Designing a minibinder for a Rhizopus microsporus protein prenylyltransferase

The target is a protein prenylyltransferase from Rhizopus microsporus, with this sequence: MNKRKELMISKHIHPDDEIRLLNLVFTIPKHSKSAVAWYHRQWIVTNYDCVQVQNEMKLCEMTCCFYKRNYYSWSYRFWILSRHQQEHTLVEKEYRTMLSWCELNISDYSGFHYLEQVMNLMNWKLCLKDQHMKWLNNLTIKFPGHESIWCHRRYCSNLYYTKDYCISQHQFVWDILNDKYMEQALEMTRLDEQRQFALKFGLWLSILEKRRCHDQYASLIDSKLIYMYRKTTPDSTLLDRQG

The starting binder is: MSFEEYFAYNSQFPYEAALDLVLDILIALGIRPDWSDRADEVAEEIERYLKKGDYESAKEVVEDFIEELEEDR

Structure prediction before any mutation:
């Protein structure tokens, strides 16, 4: 790649032809994991105005699907989006695309991480709180026991944190622990994991509240949740913490 | 998922990710109502090393905490 950079600087290779070559290279899934190839593409885009963002997004949609957690494909996808973040319709489209993608890939942390990076670019993300939390609650209810979904809830809790938000989240936790939504689940095999994730999230939120507010009520909630957890969790579900 | 991979995916809120890990450990080894302040302290220490990029020291904090809880059982 460094030799090819020299040929481009000396104008022996045209940037458009080099992008076309890289497009062909990235149709081969194993090459989508090449750090060198992605960094070369990034260098071309930085130094030459030779790509259309819509074509870049289509490429990334393909390469992000080749392998789970393809770090370089996701990193380039965010990098190219960030360069165009003033195109608010593009960022909004990417947000909507990633909601759908995460619904189809509920255990993939890379998809949720990229969704969070997209949300960080959105100046209007606070206006979407009710819509996004409705989506996330529905996803949580439909697919119980998926840690990636609960991990995204922690991100949302930092983003949307208010006292009223925390009250609503504690209510959601208690509703899950009381099986309010059990009939809506699309999978029934992970309900014990769901109760454990919900209880842990409630404890996590209580500690965060105590840290930020030093509220005696938050302390009392913490102790009550810990007590309830001990009564609901069999020891055998915790044995795979060895690593 | 490795320790480093977990915190790479959660790099924006490292304290919050560390706290979730600490709670996994407390749940596995026997959580008590009085451990909430200790969990906060341990998560802060993990966060400090993560902000320096010192994953090995962050792992040592986790290992030391596990030993602390096992001695307290």
């Amino acid at each position: 790649m460094n030799k090819r950079k020299e040929l481009m600087i000396s104008k022996h290779i045209h940037p458009d032809d080099e992008i076309r070559l890289l497009n062909l290279v990235f149709t081969i899934p194993k090459h989508s994991k090449s750090a060198v190839a992605w960094y070369h593409r990034q260098w071309i885009v930085t130094n030459y105005d030779c790509v259309q963002v819509q074509n870049e997004m289509k490429l990334c949609e393909m390469t992000c699907c080749f392998y789970k957690r393809n770090y370089y494909s996701w990193s380039y996808r965010f990098w190219i989006l960030s360069r165009h973040q003033q195109e608010h319709t593009l960022v909004e489209k990417e947000y909507r695309t990633m909601l759908s993608w995460c619904e189809l890939n509920i255990s993939d942390y890379s998809g949720f991480h990229y969704l969070e990076q997209v949300m960080n670019l959105m100046n209007w993300k606070l206006c979407l709180k009710d819509q996004h939390m409705k989506w996330l609650n529905n996803l949580t209810i439909k697919f119980p026991g998926h840690e990636s979904i609960w991990c995204h809830r922690r991100y949302c809790s930092n983003l949307y944190y208010t006292k009223d938000y925390c009250i609503s989240q504690h209510q959601f936790v208690w509703d899950i622990l009381n099986d309010k939504y059990m009939e809506q689940a699309l999978e029934m095999t992970r309900l014990d994991e769901q109760r454990q994730f919900a209880l842990k999230f409630g404890l996590w939120l209580s500690i965060l509240e105590k840290r930020r507010c030093h509220d005696q009520y938050a302390s009392l909630i913490d102790s009550k949740l810990i007590y309830m957890y001990r009564k609901t969790t069999p020891d055998s579900t915790l044995l795979d913490r060895q690593g | 998922m490795s320790f480093e991979e977990y915190f790479a995916y959660n790099s924006q809120f490292p304290y919050e990710a560390a706290l979730d890990l600490v709670l996994d450990i407390l749940i596995a080894l026997g959580i008590r109502p009085d451990w909430s302040d200790r969990a906060d302290e341990v998560a802060e220490e993990i966060e400090r090393y993560l902000k320096k990029g010192d994953y090995e020291s962050a792992k040592e904090v986790v290992e030391d905490f596990i030993e602390e809880l096992e001695e307290d059982r």

All structures and binding changes here are computational predictions, not experimental observations.

Problem. The starting binder is the first reference. Would the binder substitutions Q12H and D20E be predicted to help or hurt the interaction?

Solution. Hurt, badly. In the reference, Q12 hydrogen-bonds to target N120, and D20, on helix 2, forms salt bridges with target R154 and K200. The candidate cannot be placed reliably. Glutamate keeps the charge but reaches farther, so geometry may matter, though either substitution could be responsible.

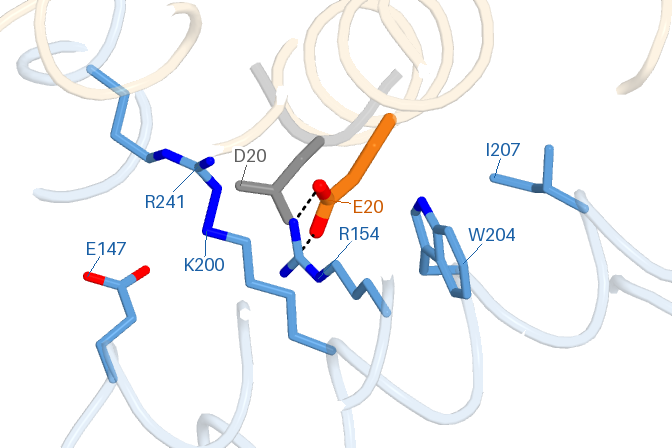
D20E near target E147, R154 and K200, with the old side chain gray, the new one orange and target residues blue. These views use one predicted model apiece and draw its polar contacts as dashes; the discussion ignores those that don't recur across predictions.

Problem. Would ordering A28L with I31E give a better predicted binder than the reference?

Solution. No, a much worse one. A28, on helix 2, only grazes target L238 and R241, and loop residue I31 has no lasting target contact. Such sparse contacts do not explain why the candidate's placement becomes uncertain.

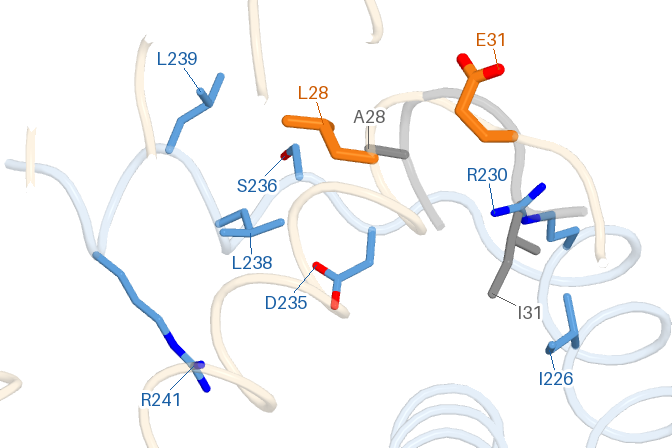
A28L and I31E with target I226, R230, L238 and R241.

Problem. Consider L29E with D40E. Does the pair raise, lower or preserve predicted binding?

Solution. Preserves it, so the reference stands. Position 29 gives up a faint contact with target R241. On helix 3, the longer E40 trades a salt bridge with target R211 for one with K210 and leans against I207, plausibly an even exchange.

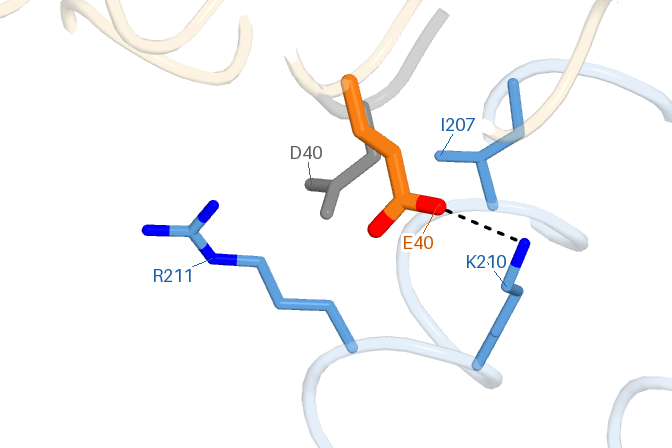
D40E with target I207, K210 and R211.

Problem. If E16V and L19Y were made, would the predicted binder be stronger or weaker?

Solution. Far weaker. On helix 2, E16 lies against target N158, W204 and L208 and pairs with R212, while L19 rests on W204 and I207. The candidate has no dependable binding mode. Valine cannot form that salt bridge, and tyrosine may fit leucine's spot poorly.

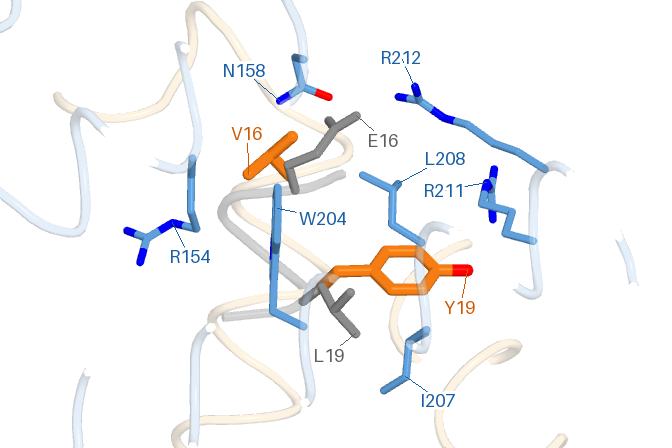
E16V and L19Y laid onto the reference pose, with target W204, I207, L208 and R212.

Problem. F13M with L19Q: keep or toss, going by predicted binding?

Solution. Toss; predicted binding worsens sharply. Loop residue F13 sits against target Y155 and N158, and L19 covers W204 and I207. Where the candidate docks is unclear. Both candidates replacing L19 fare badly, suggesting this hydrophobic patch suits leucine, but each carries a second substitution.

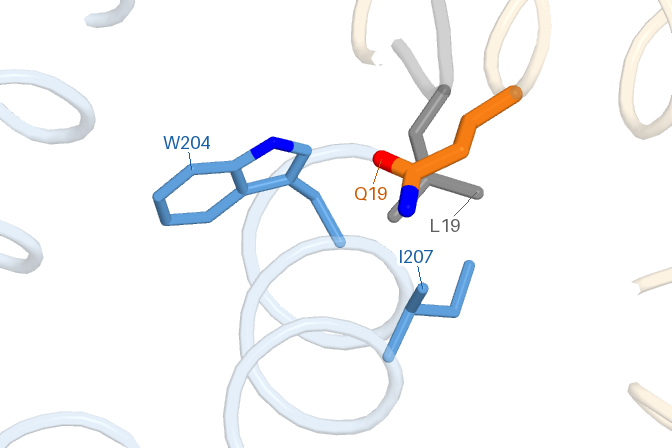
L19Q with target W204 and I207.

Problem. Sort I27M with P33K by prediction: stronger binder, weaker binder or no change.

Solution. Stronger binder, by a wide margin, and it becomes the reference. On helix 2, I27 touches target K200, Y229 and L238; M27 keeps the first two and exchanges L238 for Q196. On helix 3, K33 brushes target R230, where proline had no stable contact. Binder S36 loses its hydrogen bond to target K210. Flexible methionine may fit better, or removing proline may help the helix.

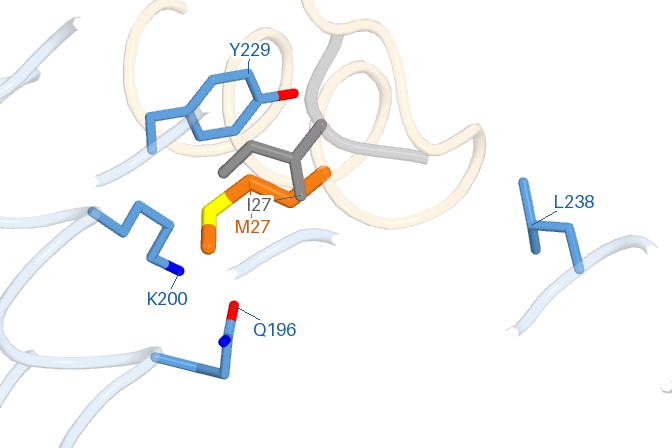
I27M with target Q196, K200, Y229 and L238.

Problem. Would I31L with S36L be expected to help or hurt the interaction?

Solution. Help, and both are carried forward. I31 only skims target Y229, whereas L31 nestles against L203, I226 and Y229. On helix 3, S36 touches target I207, while L36 reaches L203, D222 and I226. Binder K33 also meets target I226. Together the leucines probably cover more hydrophobic surface.

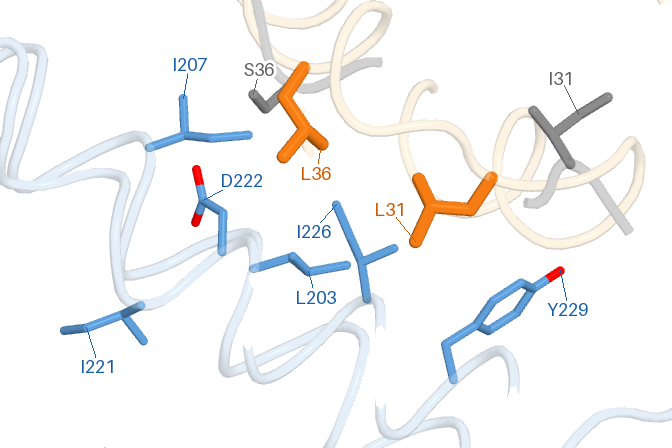
S36L and I31L with target L203, I207, D222, I226 and Y229.

Problem. Would ordering F13Q with L31Y give a better predicted binder?

Solution. No, a far worse one. Q13 loses phenylalanine's contacts with target Y155 and N158, and Y31 retains target L203 and I226 but swaps Y229 for S223. The binder shifts, breaking Y9's hydrogen bonds to target S110 and H113. Losing the ring at 13 or adding one at 31 could be the cause.

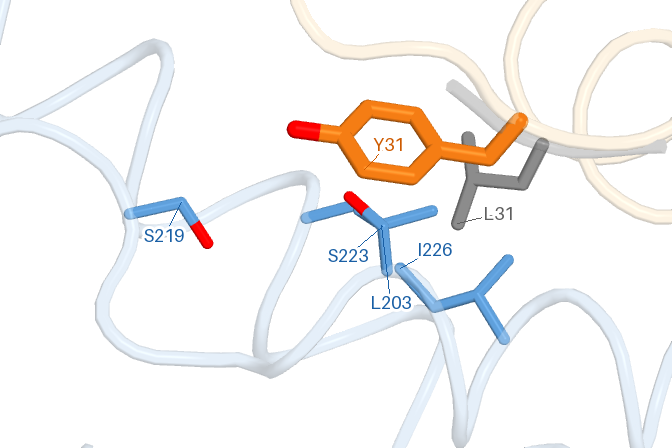
L31Y with target L203, S223 and I226, the old binder laid onto the new pose.

Problem. Consider L23V with E44F. Is predicted binding raised, lowered or preserved?

Solution. Preserved, and neither is adopted. On helix 2, L23 touches target K200, L203, W204 and I207; the smaller valine reaches only the first two. F44, on helix 3, stays against target R211 but loses glutamate's salt bridge. New contacts from binder M27 to target L199 and L203 may compensate.

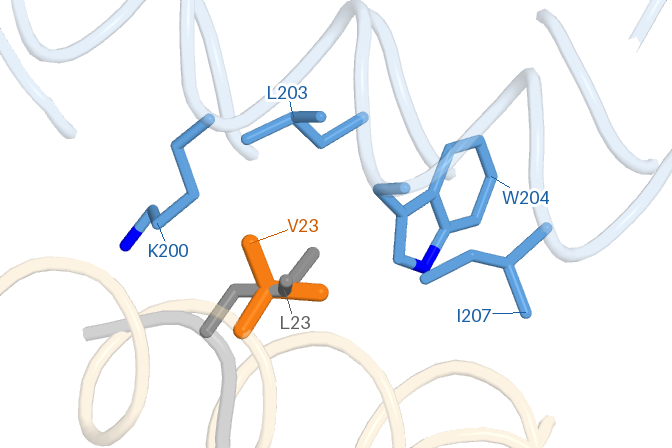
L23V with target K200, L203, W204 and I207.

Problem. If M27F and R73M were made, would you expect a stronger or weaker binder?

Solution. Weaker, by prediction. F27 keeps target K200 and Y229 and adds L199 and L203, but loses Q196 and a backbone hydrogen bond to Y229. Neither residue at terminal position 73 holds a target contact. Binder Y9 loses its hydrogen bonds to target S110 and H113, so the rigid ring may be unsettling the wider interface.

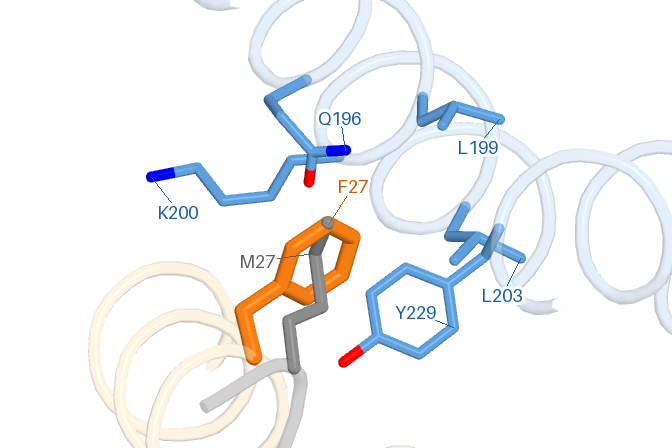
M27F with target Q196, L199, K200, L203 and Y229.

Problem. F13Y with D24K: keep or toss, on predicted binding?

Solution. Keep; predicted binding improves, making this the reference. Y13 retains the ring contacts with target Y155 and N158. On helix 2, D24 pairs with target K200 but lies near the like-charged E147. K24 gives up that salt bridge yet still touches K200. Relief of the repulsion may explain the gain, although tyrosine could contribute.

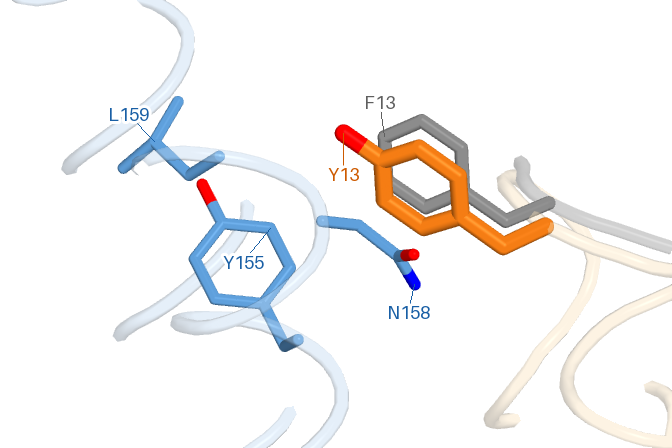
F13Y with target Y155, N158 and L159.

Problem. Sort A8F with R73M into a predicted bin: stronger, weaker or no change.

Solution. No change, so the reference stays. On helix 1, A8 just reaches target H113, while F8 lies against target Y71. M73 removes a positive charge near target R241. Both look helpful, but these sites may be too peripheral to matter.

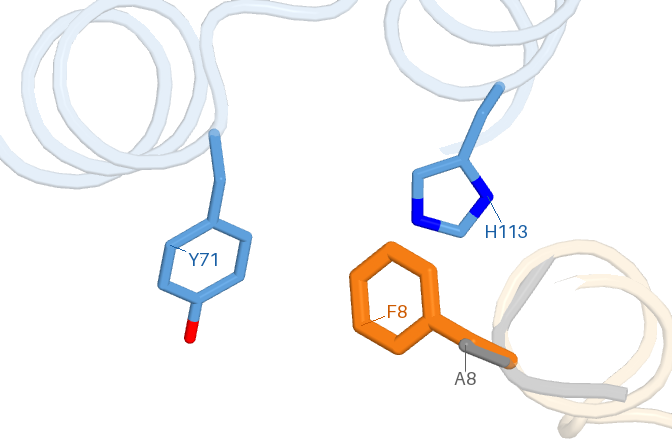
A8F with target Y71 and H113.

Problem. Would K33Y with L36N be predicted to help or hurt?

Solution. Hurt, severely. In the current reference, K33 and L36 make only glancing contact with target R230 and I207, respectively, which hardly explains why the candidate cannot be positioned with confidence. Asparagine, polar and less helix-friendly than leucine, might disturb helix 3.

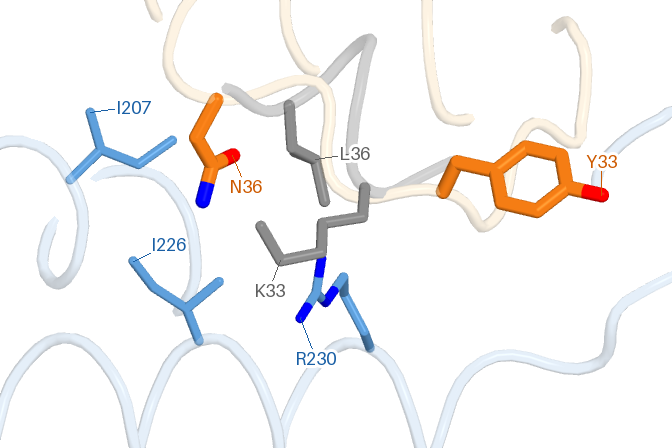
L36N and K33Y laid onto the reference pose, with target I207, I226 and R230.

Problem. Would ordering Y15L with R73H give a better predicted binder?

Solution. No, a much worse one. On helix 2, Y15 spans target L208 and R211, while leucine reaches only R211. H73 removes the like-charge approach to target R241 and makes no lasting contact. Since the previous replacement of R73 was tolerated, the lost aromatic ring is the likelier cause.

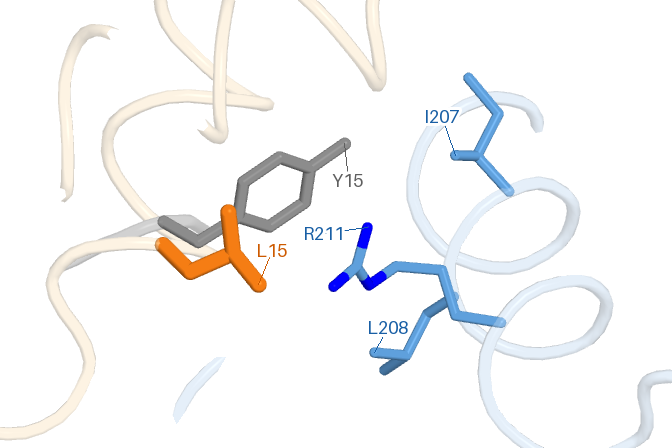
Y15L with target I207, L208 and R211.

Problem. Consider Y9F with L23V. Does this raise, lower or preserve predicted binding?

Solution. Lowers it greatly. On helix 1, Y9 rests against target Y109 and H113 and hydrogen-bonds to S110 and H113; F9 holds none of these contacts. The binder shifts, and V23 leaves target L203, W204 and I207 for Q196 and L199, keeping K200. L23V was tolerated earlier, which points to the missing hydroxyl, though in a different background.

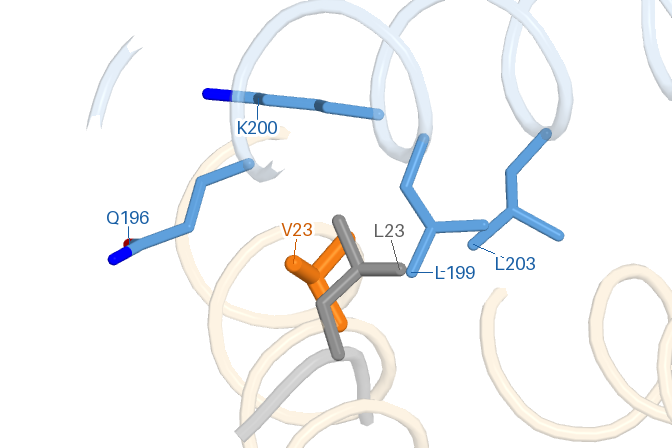
L23V with target Q196, L199, K200 and L203, the old binder laid onto the new pose.

Problem. If L23H and E44R were made, would the predicted binder be stronger or weaker?

Solution. Much weaker, with no trustworthy docked arrangement. Polar histidine replaces a leucine lying against target K200, L203, W204 and I207, and arginine puts a positive charge where E44 paired with target R211. Either mismatch could be responsible.

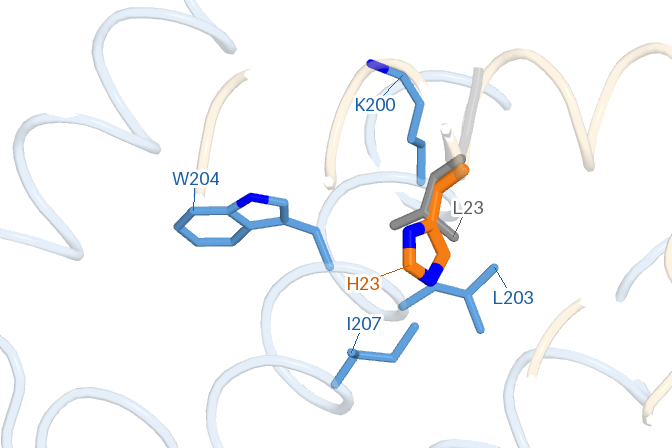
L23H laid onto the reference pose, with target K200, L203, W204 and I207.

The best design combines F13Y, D24K, I27M, I31L, P33K and S36L, and is predicted to bind far better than the start, with a confidently modelled interface: MSFEEYFAYNSQYPYEAALDLVLKILMALGLRKDWLDRADEVAEEIERYLKKGDYESAKEVVEDFIEELEEDR

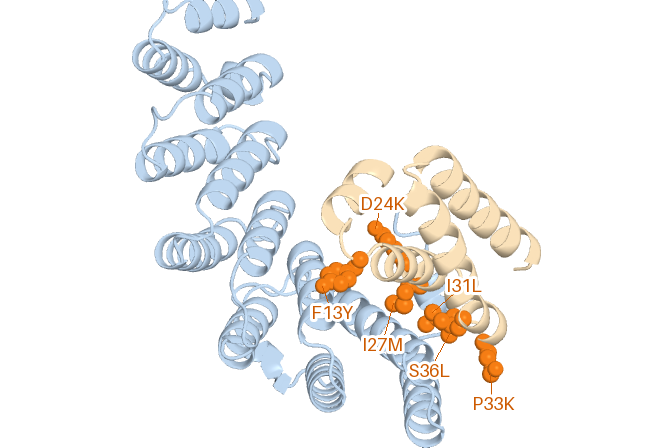
The final complex, with the target pale blue, the binder pale orange and side chains that differ from the start as orange spheres.

Because substitutions came in pairs, single-position preferences are inferences. The predictions favor a hydrophobic helix 2 face, with L19 and L23 over target L203, W204 and I207, extended by flexible M27 and by leucines at 31 and 36. They favor aromatics at binder positions 9, 13 and 15: tyrosine hydrogen-bonding to target S110, a ring against Y155, and tyrosine across L208 and R211.

The favored design also keeps binder acids E16, D20, D40 and E44 facing target R212, R154, K200 and R211, but has lysine at 24, where an acid sat close to target E147. The predictions argue against polar replacements at 19, 23 and 36, rings at 27 and 31, and a positive charge at 44, while changes at 8 and 73 appear to offer little.